The target, a MULE transposase domain-containing protein from Bdelloidea: MLIFASSEQLDILQSCDDFLVDGTFKVVPEIFYQLYVVHAIYRGHVVPVIYSLLSRKNSDTYQRLINEIVEFAPCWFPGSILLDFEKACINVYDSSFVNISLSGCYFHFRQNLHRQLQALGYQNRYQEDIKFAHNINKIAALAFIPPCDVLQAYSRLALDLDDDYQDILNYFEDTYKNLMDKL

The starting design, a 64-residue minibinder: RHLTINDAQLTEGRRRAREARRRAGRSPNPSPDEAMEDLLVALGEIVIEENGPTDDVIVTVLIP

This is the structural model for those sequences.
């Protein structure tokens, strides 16, 4: 893996409490599968502080990244991290930092939901059917609900939606409820 | 191991990033985030060419 940072970026990393982590699958050269970015929430702005080119997206690779960052930045004590609903990433951050608050990123959740709609063949229906799009947006809105209320809100929404949404609700349950079980 | 990117590597990285974007038929005016991503990929290529493959080897690169 390759890790890119400036001394100024490392100073910002160590001075902030709240972070957002993001991975993209832009592959050039072919040996790197992911550009993984740690952002700090700095003075009300999202500022990139660590860039990494990762060869894999597994627990070992994320653990090695965190170990290297902590070596360069030994005063990095994140209070909260906003991340995607990837289980390997969640487990590594949860085990690596004491009393860390982990939250699912709405932006990443919404991107993943749209990707799943395309994979299931619903993209045209989402664009053309107002009722369908409205019901999908209700599922997306669950990501804004406090974790302690999400199971109740999901159960109520699942009862109100017909069988047309079952495969999308199953996706949400597998993705978001696994995160909730870890919290 | 730790490497520092020098001015020659930065210059070559920026040149490669612009050329790769042009060859892909993408807009010549990337956003700041897109420009950084393209640069980091190009710098990754330069580092591998100069230091060999990074399979399971951690290479930390500092940008001056």
């Amino acid at each position: 893996m390759l890790i890119f940072a400036s001394s100024e970026q490392l100073d910002i990393l160590q001075s902030c409490d709240d972070f957002l982590v993001d991975g993209t699958f832009k592959v050039v050269p072919e040996i790197f599968y992911q550009l993984y970015v740690v952002h700090a929430i700095y003075r009300g702005h999202v500022v990139p502080v660590i860039y990494s080119l990762l060869s894999r997206k597994n627990s070992d690779t994320y653990q090695r990244l965190i170990n290297e960052i902590v070596e360069f930045a030994p005063c990095w004590f994140p209070g909260s991290i906003l991340l995607d609903f990837e289980k390997a990433c969640i487990n590594v951050y949860d085990s690596s930092f004491v009393n860390i608050s982990l939250s699912g990123c709405y932006f990443h959740f919404r991107q993943n939901l749209h990707r799943q709609l395309q994979a299931l063949g619903y993209q045209n229906r989402y664009q053309e059917d107002i009722k369908f799009a409205h019901n999908i947006n209700k599922i997306a809105a669950l990501a804004f609900i406090p974790p302690c209320d999400v199971l109740q809100a999901y159960s109520r929404l699942a009862l109100d939606l017909d069988d047309d949404y079952q495969d999308i609700l199953n996706y949400f349950e597998d993705t978001y409820k696994n995160l909730m079980d870890k919290l | 191991r730790h490497l520092t990117i020098n001015d020659a590597q930065l210059t070559e990285g920026r040149r490669r990033a612009r050329e790769a974007r042009r060859r892909a038929g993408r807009s010549p005016n990337p956003s700041p985030d897109e420009a950084m991503e393209d640069l980091l990929v190009a710098l990754g290529e330069i580092v591998i060419e100069e230091n060999g493959p990074t399979d399971d080897v951690i290479v930390t690169v500092l940008i001056p």

The site had two parts. The binder's second strand paired with the target's first, from Met1 to Ala5, and reached Arg64, Glu68 and Phe72 on a target helix. The binder's second helix covered a largely hydrophobic target surface including Leu2, Phe4, Leu35 and Tyr51, bordered by the loop from Lys26 to Phe32.

Nothing was assayed; all structures and effects on binding were computed predictions. Each variant was made from the current lead, the best design to that point, and compared with it. All edits were to the binder.

## Variant 1

Val57Asp, in the loop before the second strand, and Ile58Thr and Leu62Gln, within that strand, left predicted affinity about the same. Asp57 kept valine's backbone hydrogen bond to target Met1. Ile58 had rested against target Arg64 and Glu68, whereas threonine hydrogen-bonded to Arg64 and touched Met1, Ile3 and Glu68. Binder Gln62 added a hydrogen bond to target Ser7. The new bonds may only have repaid the cost of taking polar groups out of water. The starting design remained the lead.

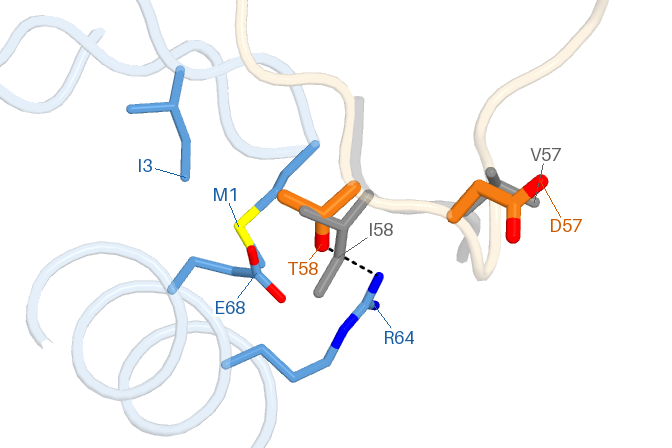
Ile58Thr and Val57Asp, with old side chains in gray, new ones in orange, and target Met1, Ile3, Arg64 and Glu68 in blue. These views use one predicted model apiece and draw its polar contacts as dashes; only those that persist from model to model count as bonds in the text.

## Variant 2

His2Tyr in the first strand, Ile48Val in the second helix and Ile58Met were together predicted to be harmless. Tyrosine lost histidine's contact with target Phe72, while valine still reached target Ile31 and Phe32. Met58 left the target helix for contact with target Leu2 and backbone bonds to Met1 and Ile3. Binder Thr60 and Leu62 replaced Val61 against target Phe4, suggesting a different but comparable strand pairing. The edits were not kept.

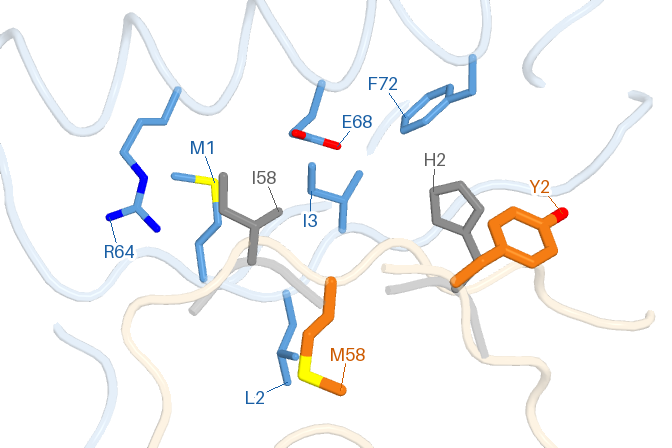
Ile58Met and His2Tyr, shown with target Met1, Leu2, Ile3, Arg64, Glu68 and Phe72.

## Variant 3

With Arg26Ala in a loop and Glu45Asp in the second helix, predicted affinity fell. In the current lead, Arg26 lay near the like charge of target Lys26, and Glu45 rested on target Pro29. The variant could not be placed reliably, so its contacts were unknown. Aspartate, a methylene shorter than glutamate, might have fallen short of the proline, but neither edit was tested alone.

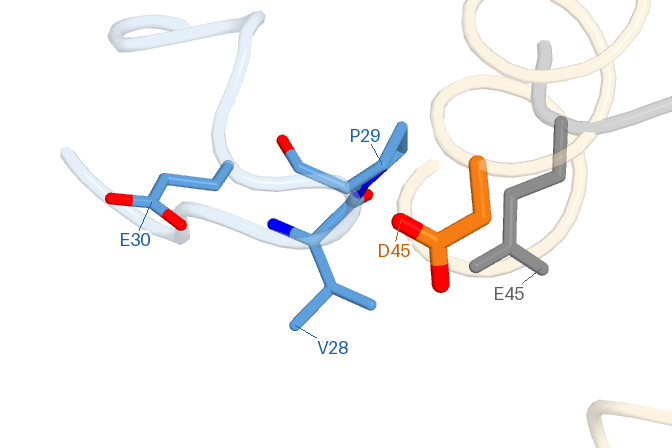
Glu45Asp near target Val28, Pro29 and Glu30, with the variant laid onto the earlier design's pose.

## Variant 4

His2Trp, with Leu40Tyr and Val41Ile in the second helix, made little difference to predicted affinity. Tryptophan preserved the contact with target Phe72, and tyrosine lay against target Phe4 and Tyr51 as leucine had. Ile41 reached target Lys26, where valine had only brushed Pro29 and Leu53. The interface apparently accommodated these larger side chains without net benefit, and the lead stood.

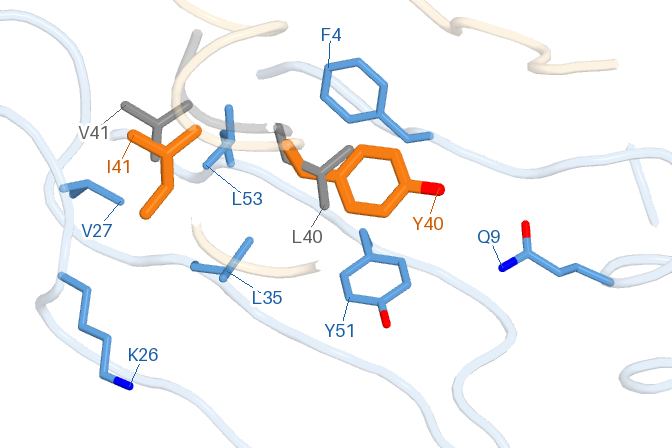
Leu40Tyr and Val41Ile among target Phe4, Lys26, Leu35, Tyr51 and Leu53.

## Variant 5

The second-strand edits Ile58Val and Thr60Ser were predicted to be harmful. Ile58 had covered target Arg64 and Glu68, and Thr60 had met target Phe72. Each edit removed a methyl group, plausibly thinning the packing against the target helix, although no dependable model of the complex emerged to support this. Both were dropped.

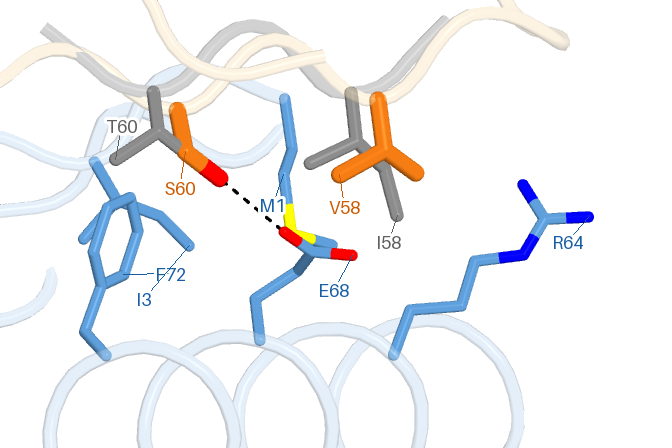
Ile58Val and Thr60Ser with target Met1, Ile3, Arg64, Glu68 and Phe72.

## Variant 6

Leu40Ile, Leu62Gln and Ile63Leu, the last in the binder's tail, raised predicted affinity greatly. Ile40 retained target Phe4 and Tyr51 and added Leu53. Leu63 settled against target Ser6, which isoleucine had only grazed, while Gln62 made no consistent contact in place of leucine's faint one with target Ala5. Leucine and isoleucine differ in branching rather than size, so better shape matching was a reasonable inference, though no single edit could be credited. This variant became the current lead.

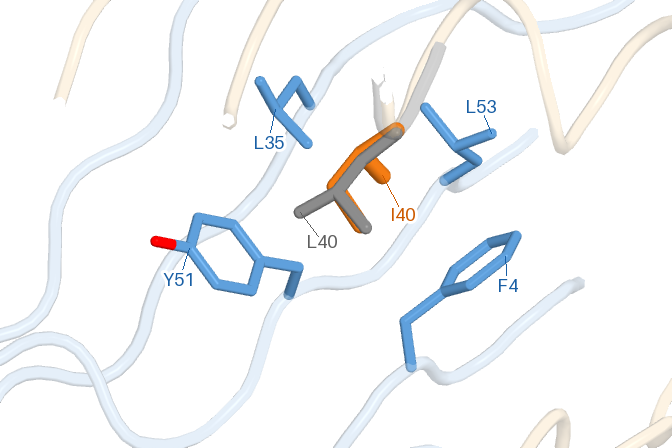
Leu40Ile beside target Phe4, Leu35, Tyr51 and Leu53, with the old binder laid onto the new pose.

## Variant 7

Predicted affinity was lower after Asp33Glu, Glu37Lys and Ile40Met, all in the second helix. Position 33 hardly engaged the target in either form. Met40 kept target Phe4 and Tyr51 but lost Leu53. Lys37 still touched target Leu35, yet reversed a charge in the neighborhood of target Lys26. Looser packing or repulsion could have been responsible, and the edits were discarded.

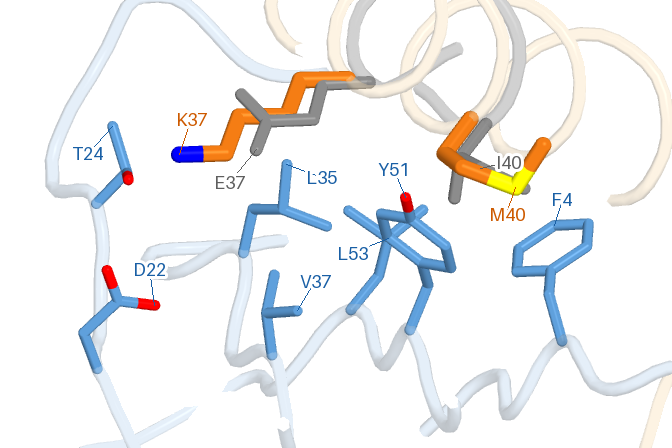
Glu37Lys and Ile40Met with target Phe4, Asp22, Leu35, Tyr51 and Leu53.

## Variant 8

Val57Asp and Ile58Thr were tried again, and predicted affinity rose. Position 57 kept its backbone bond to target Met1. In the current lead, Ile58 only skimmed target Ile3 and Glu68; threonine fitted against both, as well as Met1, and hydrogen-bonded to target Arg64. The same pair had brought no gain in variant 1, perhaps because the isoleucine it replaced there was better seated. An edit's value can depend on the rest of the design. Both were carried forward.

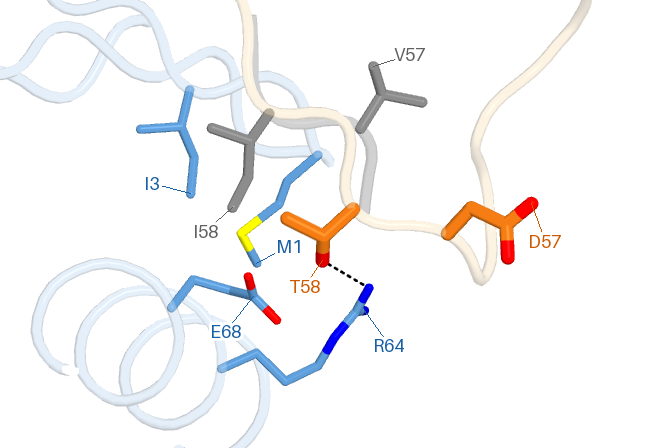
Ile58Thr and Val57Asp near target Met1, Ile3, Arg64 and Glu68, with the old binder laid onto the new pose.

## Variant 9

The combination of Arg26Gln, Glu37Gln and Thr60Phe left predicted affinity essentially level. Gln26 removed a positive charge near target Lys26, but Gln37 gave up a salt bridge to that lysine while staying on target Leu35. Phe60 extended threonine's contact with target Phe72 to Ile3 and Ala5. Gains and losses may have canceled, and the lead did not change.

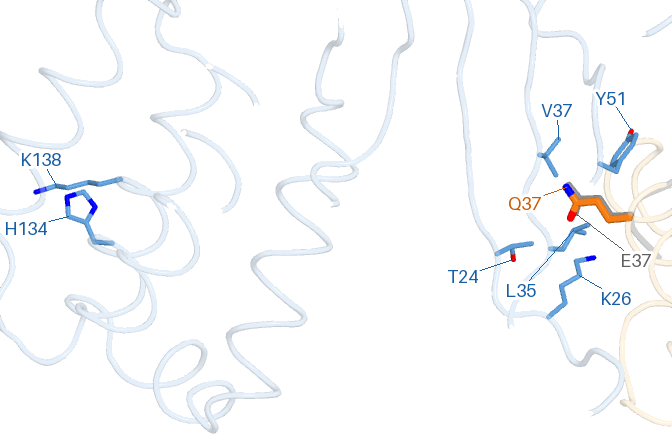
Glu37Gln with target Thr24, Lys26, Leu35, Val37 and Tyr51.

## Variant 10

Predicted affinity fell steeply with Ile40Phe, Glu45Ile and Gln62Leu, and no trustworthy bound arrangement was found. The edits replaced the isoleucine on target Phe4, Tyr51 and Leu53, the glutamate on target Pro29, and a lightly engaged glutamine. A rigid ring might have crowded position 40, but tyrosine had been tolerated there in variant 4, so size alone was a poor explanation. Losing Glu45, as in variant 3, was another candidate. None was kept.

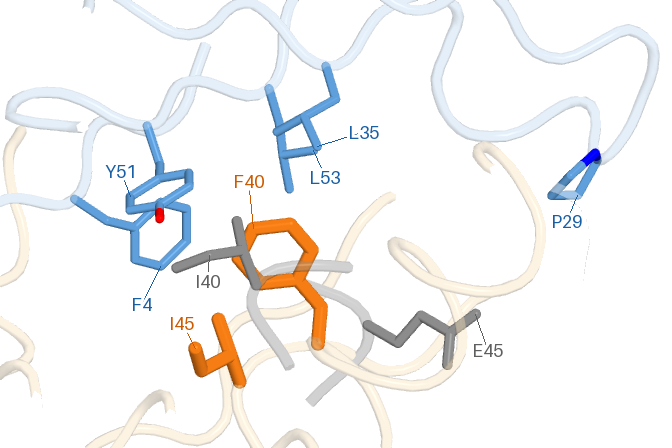
Ile40Phe and Glu45Ile with target Phe4, Pro29, Leu35, Tyr51 and Leu53.

## Variant 11

Glu37Leu, Asp57Asn and Leu63Pro were predicted to be very harmful as a set. Leu37 gained hydrophobic contacts but lost the salt bridge to target Lys26. Asn57 kept the bond to target Met1 and also touched Leu2. Leu63 had lain along target Phe4, Ala5 and Ser6, with a backbone hydrogen bond to Ala5, and proline held none of these contacts. Proline lacks an amide hydrogen and restricts the backbone, so it may have frayed the strand pairing. The binder also shifted, losing the backbone bond between its Asp56 and target Arg64. The lead was retained.

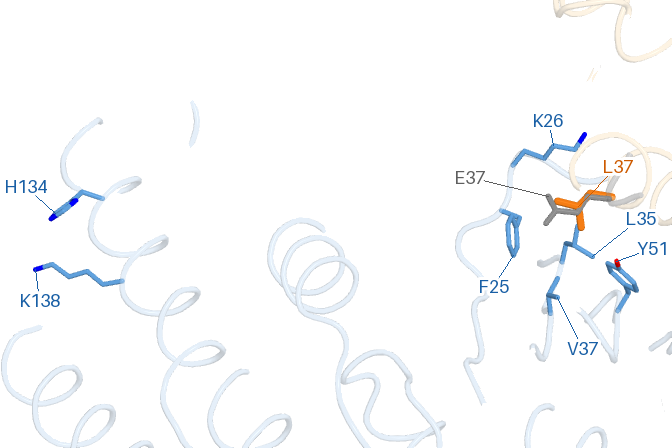
Glu37Leu among target Phe25, Lys26, Leu35 and Tyr51.

## Variant 12

With the loop edits Pro53Val and Asp55Ala and the strand edit Val61Ile, predicted affinity was higher. Pro53 had scarcely reached target Ile31, whereas valine leaned on target Leu2. Position 55 stayed peripheral. Ile61 kept valine's backbone bonds to target Ile3 and Ala5 and its contact with Phe4, while also reaching Leu2. Fuller burial of that target leucine was a plausible reason for the gain. All three edits entered the current lead.

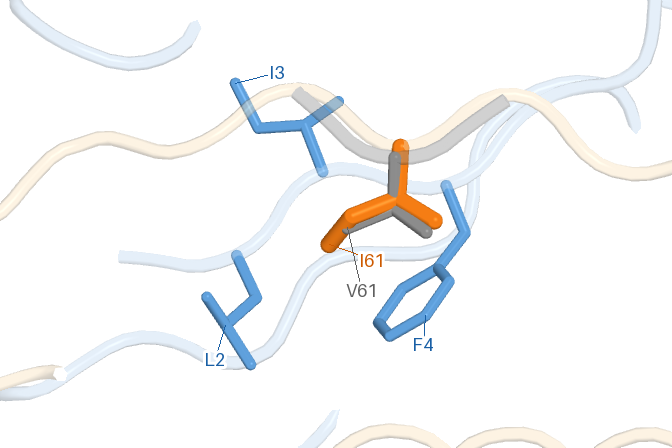
Val61Ile beside target Leu2, Ile3 and Phe4.

## Variant 13

Leu43Glu and Glu45Val in the second helix, together with Leu63Asn, sent predicted affinity sharply down. Both leucines had covered target Phe4, and Glu45 had met target Pro29. The variant's placement was too uncertain to assign contacts. Charged or polar groups would be expected to suit the aromatic ring poorly, though the edit at 45 could also have contributed. The set was rejected.

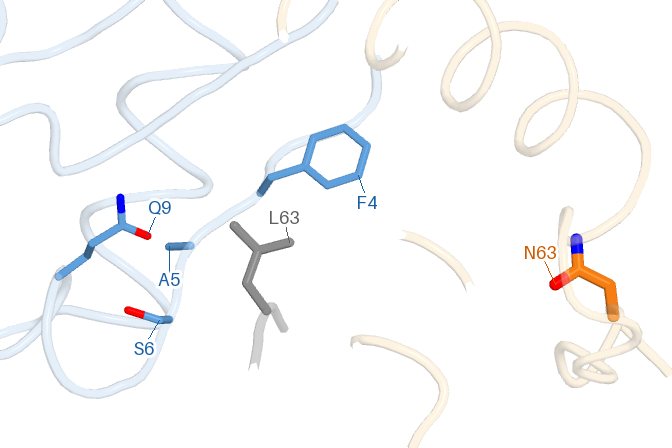
Leu63Asn near target Phe4, Ala5, Ser6 and Gln9, with the variant laid onto the earlier design's pose.

## Variant 14

Met36Leu in the second helix, Ala55Ile and Ile61Lys gave far lower predicted affinity. Leu36 remained on target Tyr51, and Ile55 gained contacts with target Ser55 and Arg56. Lys61 preserved the backbone pairing and touched target Phe4 but lost Leu2, while binder Gln62 lost a hydrogen bond to target Ser7. Valine at 61 had also missed Leu2, so the cost of placing a charge on a hydrophobic patch seemed the likelier cause. The lead stayed as it was.

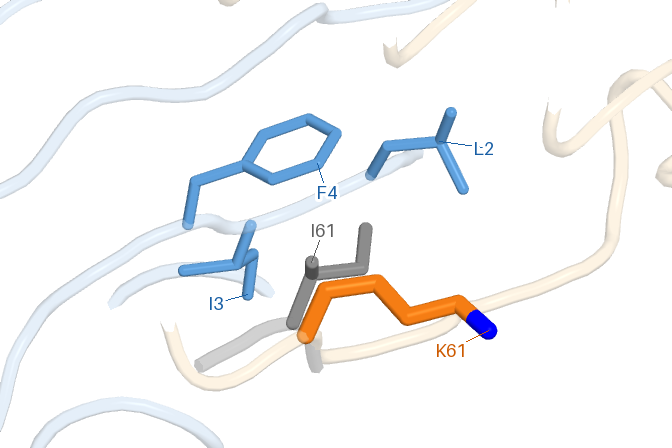
Ile61Lys beside target Leu2, Ile3 and Phe4.

## Variant 15

Arg26Leu, Glu37Gln and Gln62Phe were predicted to be harmless, with no clear gain. Leu26 removed the like charge near target Lys26, and Gln37 matched glutamate's contacts with target Lys26 and Leu35. Phe62 traded the hydrogen bond to target Ser7 for glancing contact with Ala5 and Leu10. These positions appeared fairly permissive, and the edits were not adopted.

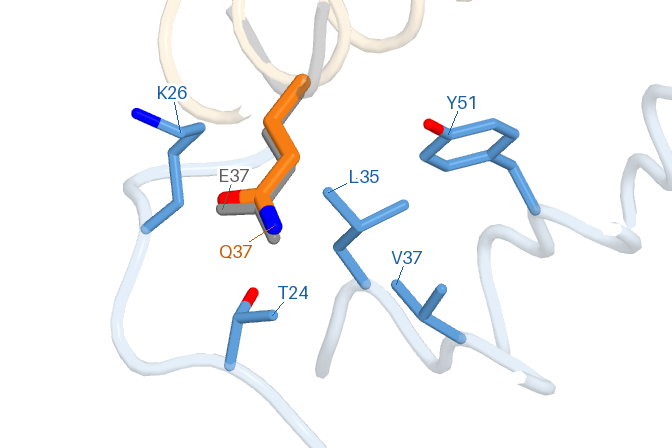
Glu37Gln shown with target Thr24, Lys26, Leu35, Val37 and Tyr51.

## The design and its target

Variant 12 was the best overall, with predicted affinity far higher than that of the starting design. It carried Leu40Ile, Pro53Val, Asp55Ala, Val57Asp, Ile58Thr, Val61Ile, Leu62Gln and Ile63Leu, and its interface was modeled with confidence.

Its sequence: RHLTINDAQLTEGRRRAREARRRAGRSPNPSPDEAMEDLIVALGEIVIEENGVTADDTVTIQLP

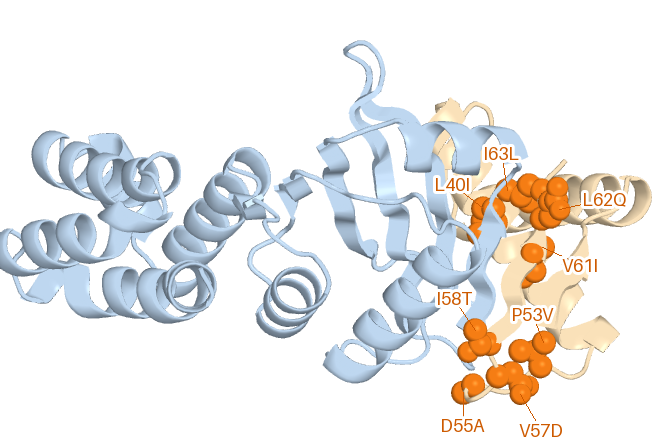
The whole final complex, with the target in pale blue, the binder in pale orange, and side chains that differ from the start as orange spheres.

The predictions favored a binder whose backbone paired with target Met1, Ile3 and Ala5 through positions 57, 59, 61 and 63, surrounded by aliphatic side chains. Binder Ile40, Leu43, Ile61 and Leu63 covered target Phe4, while binder Val47, Val53, Val59 and Ile61 covered target Leu2. Binder Met36 and Ile40 met target Tyr51. At the margins, the favored design placed a small hydrogen-bonding residue, Thr58, by target Arg64, the acidic Asp38 by target Lys26, and Glu45 on target Pro29. Binder positions 26 and 62 accepted varied chemistry.

The predictions disfavored variants with a charge at 43 or 61, proline or asparagine at 63, methionine or phenylalanine at 40, lysine or leucine at 37, trimmed side chains at both 58 and 60, or any tested replacement of Glu45. Because the edits always came in groups, each of these preferences remained an inference.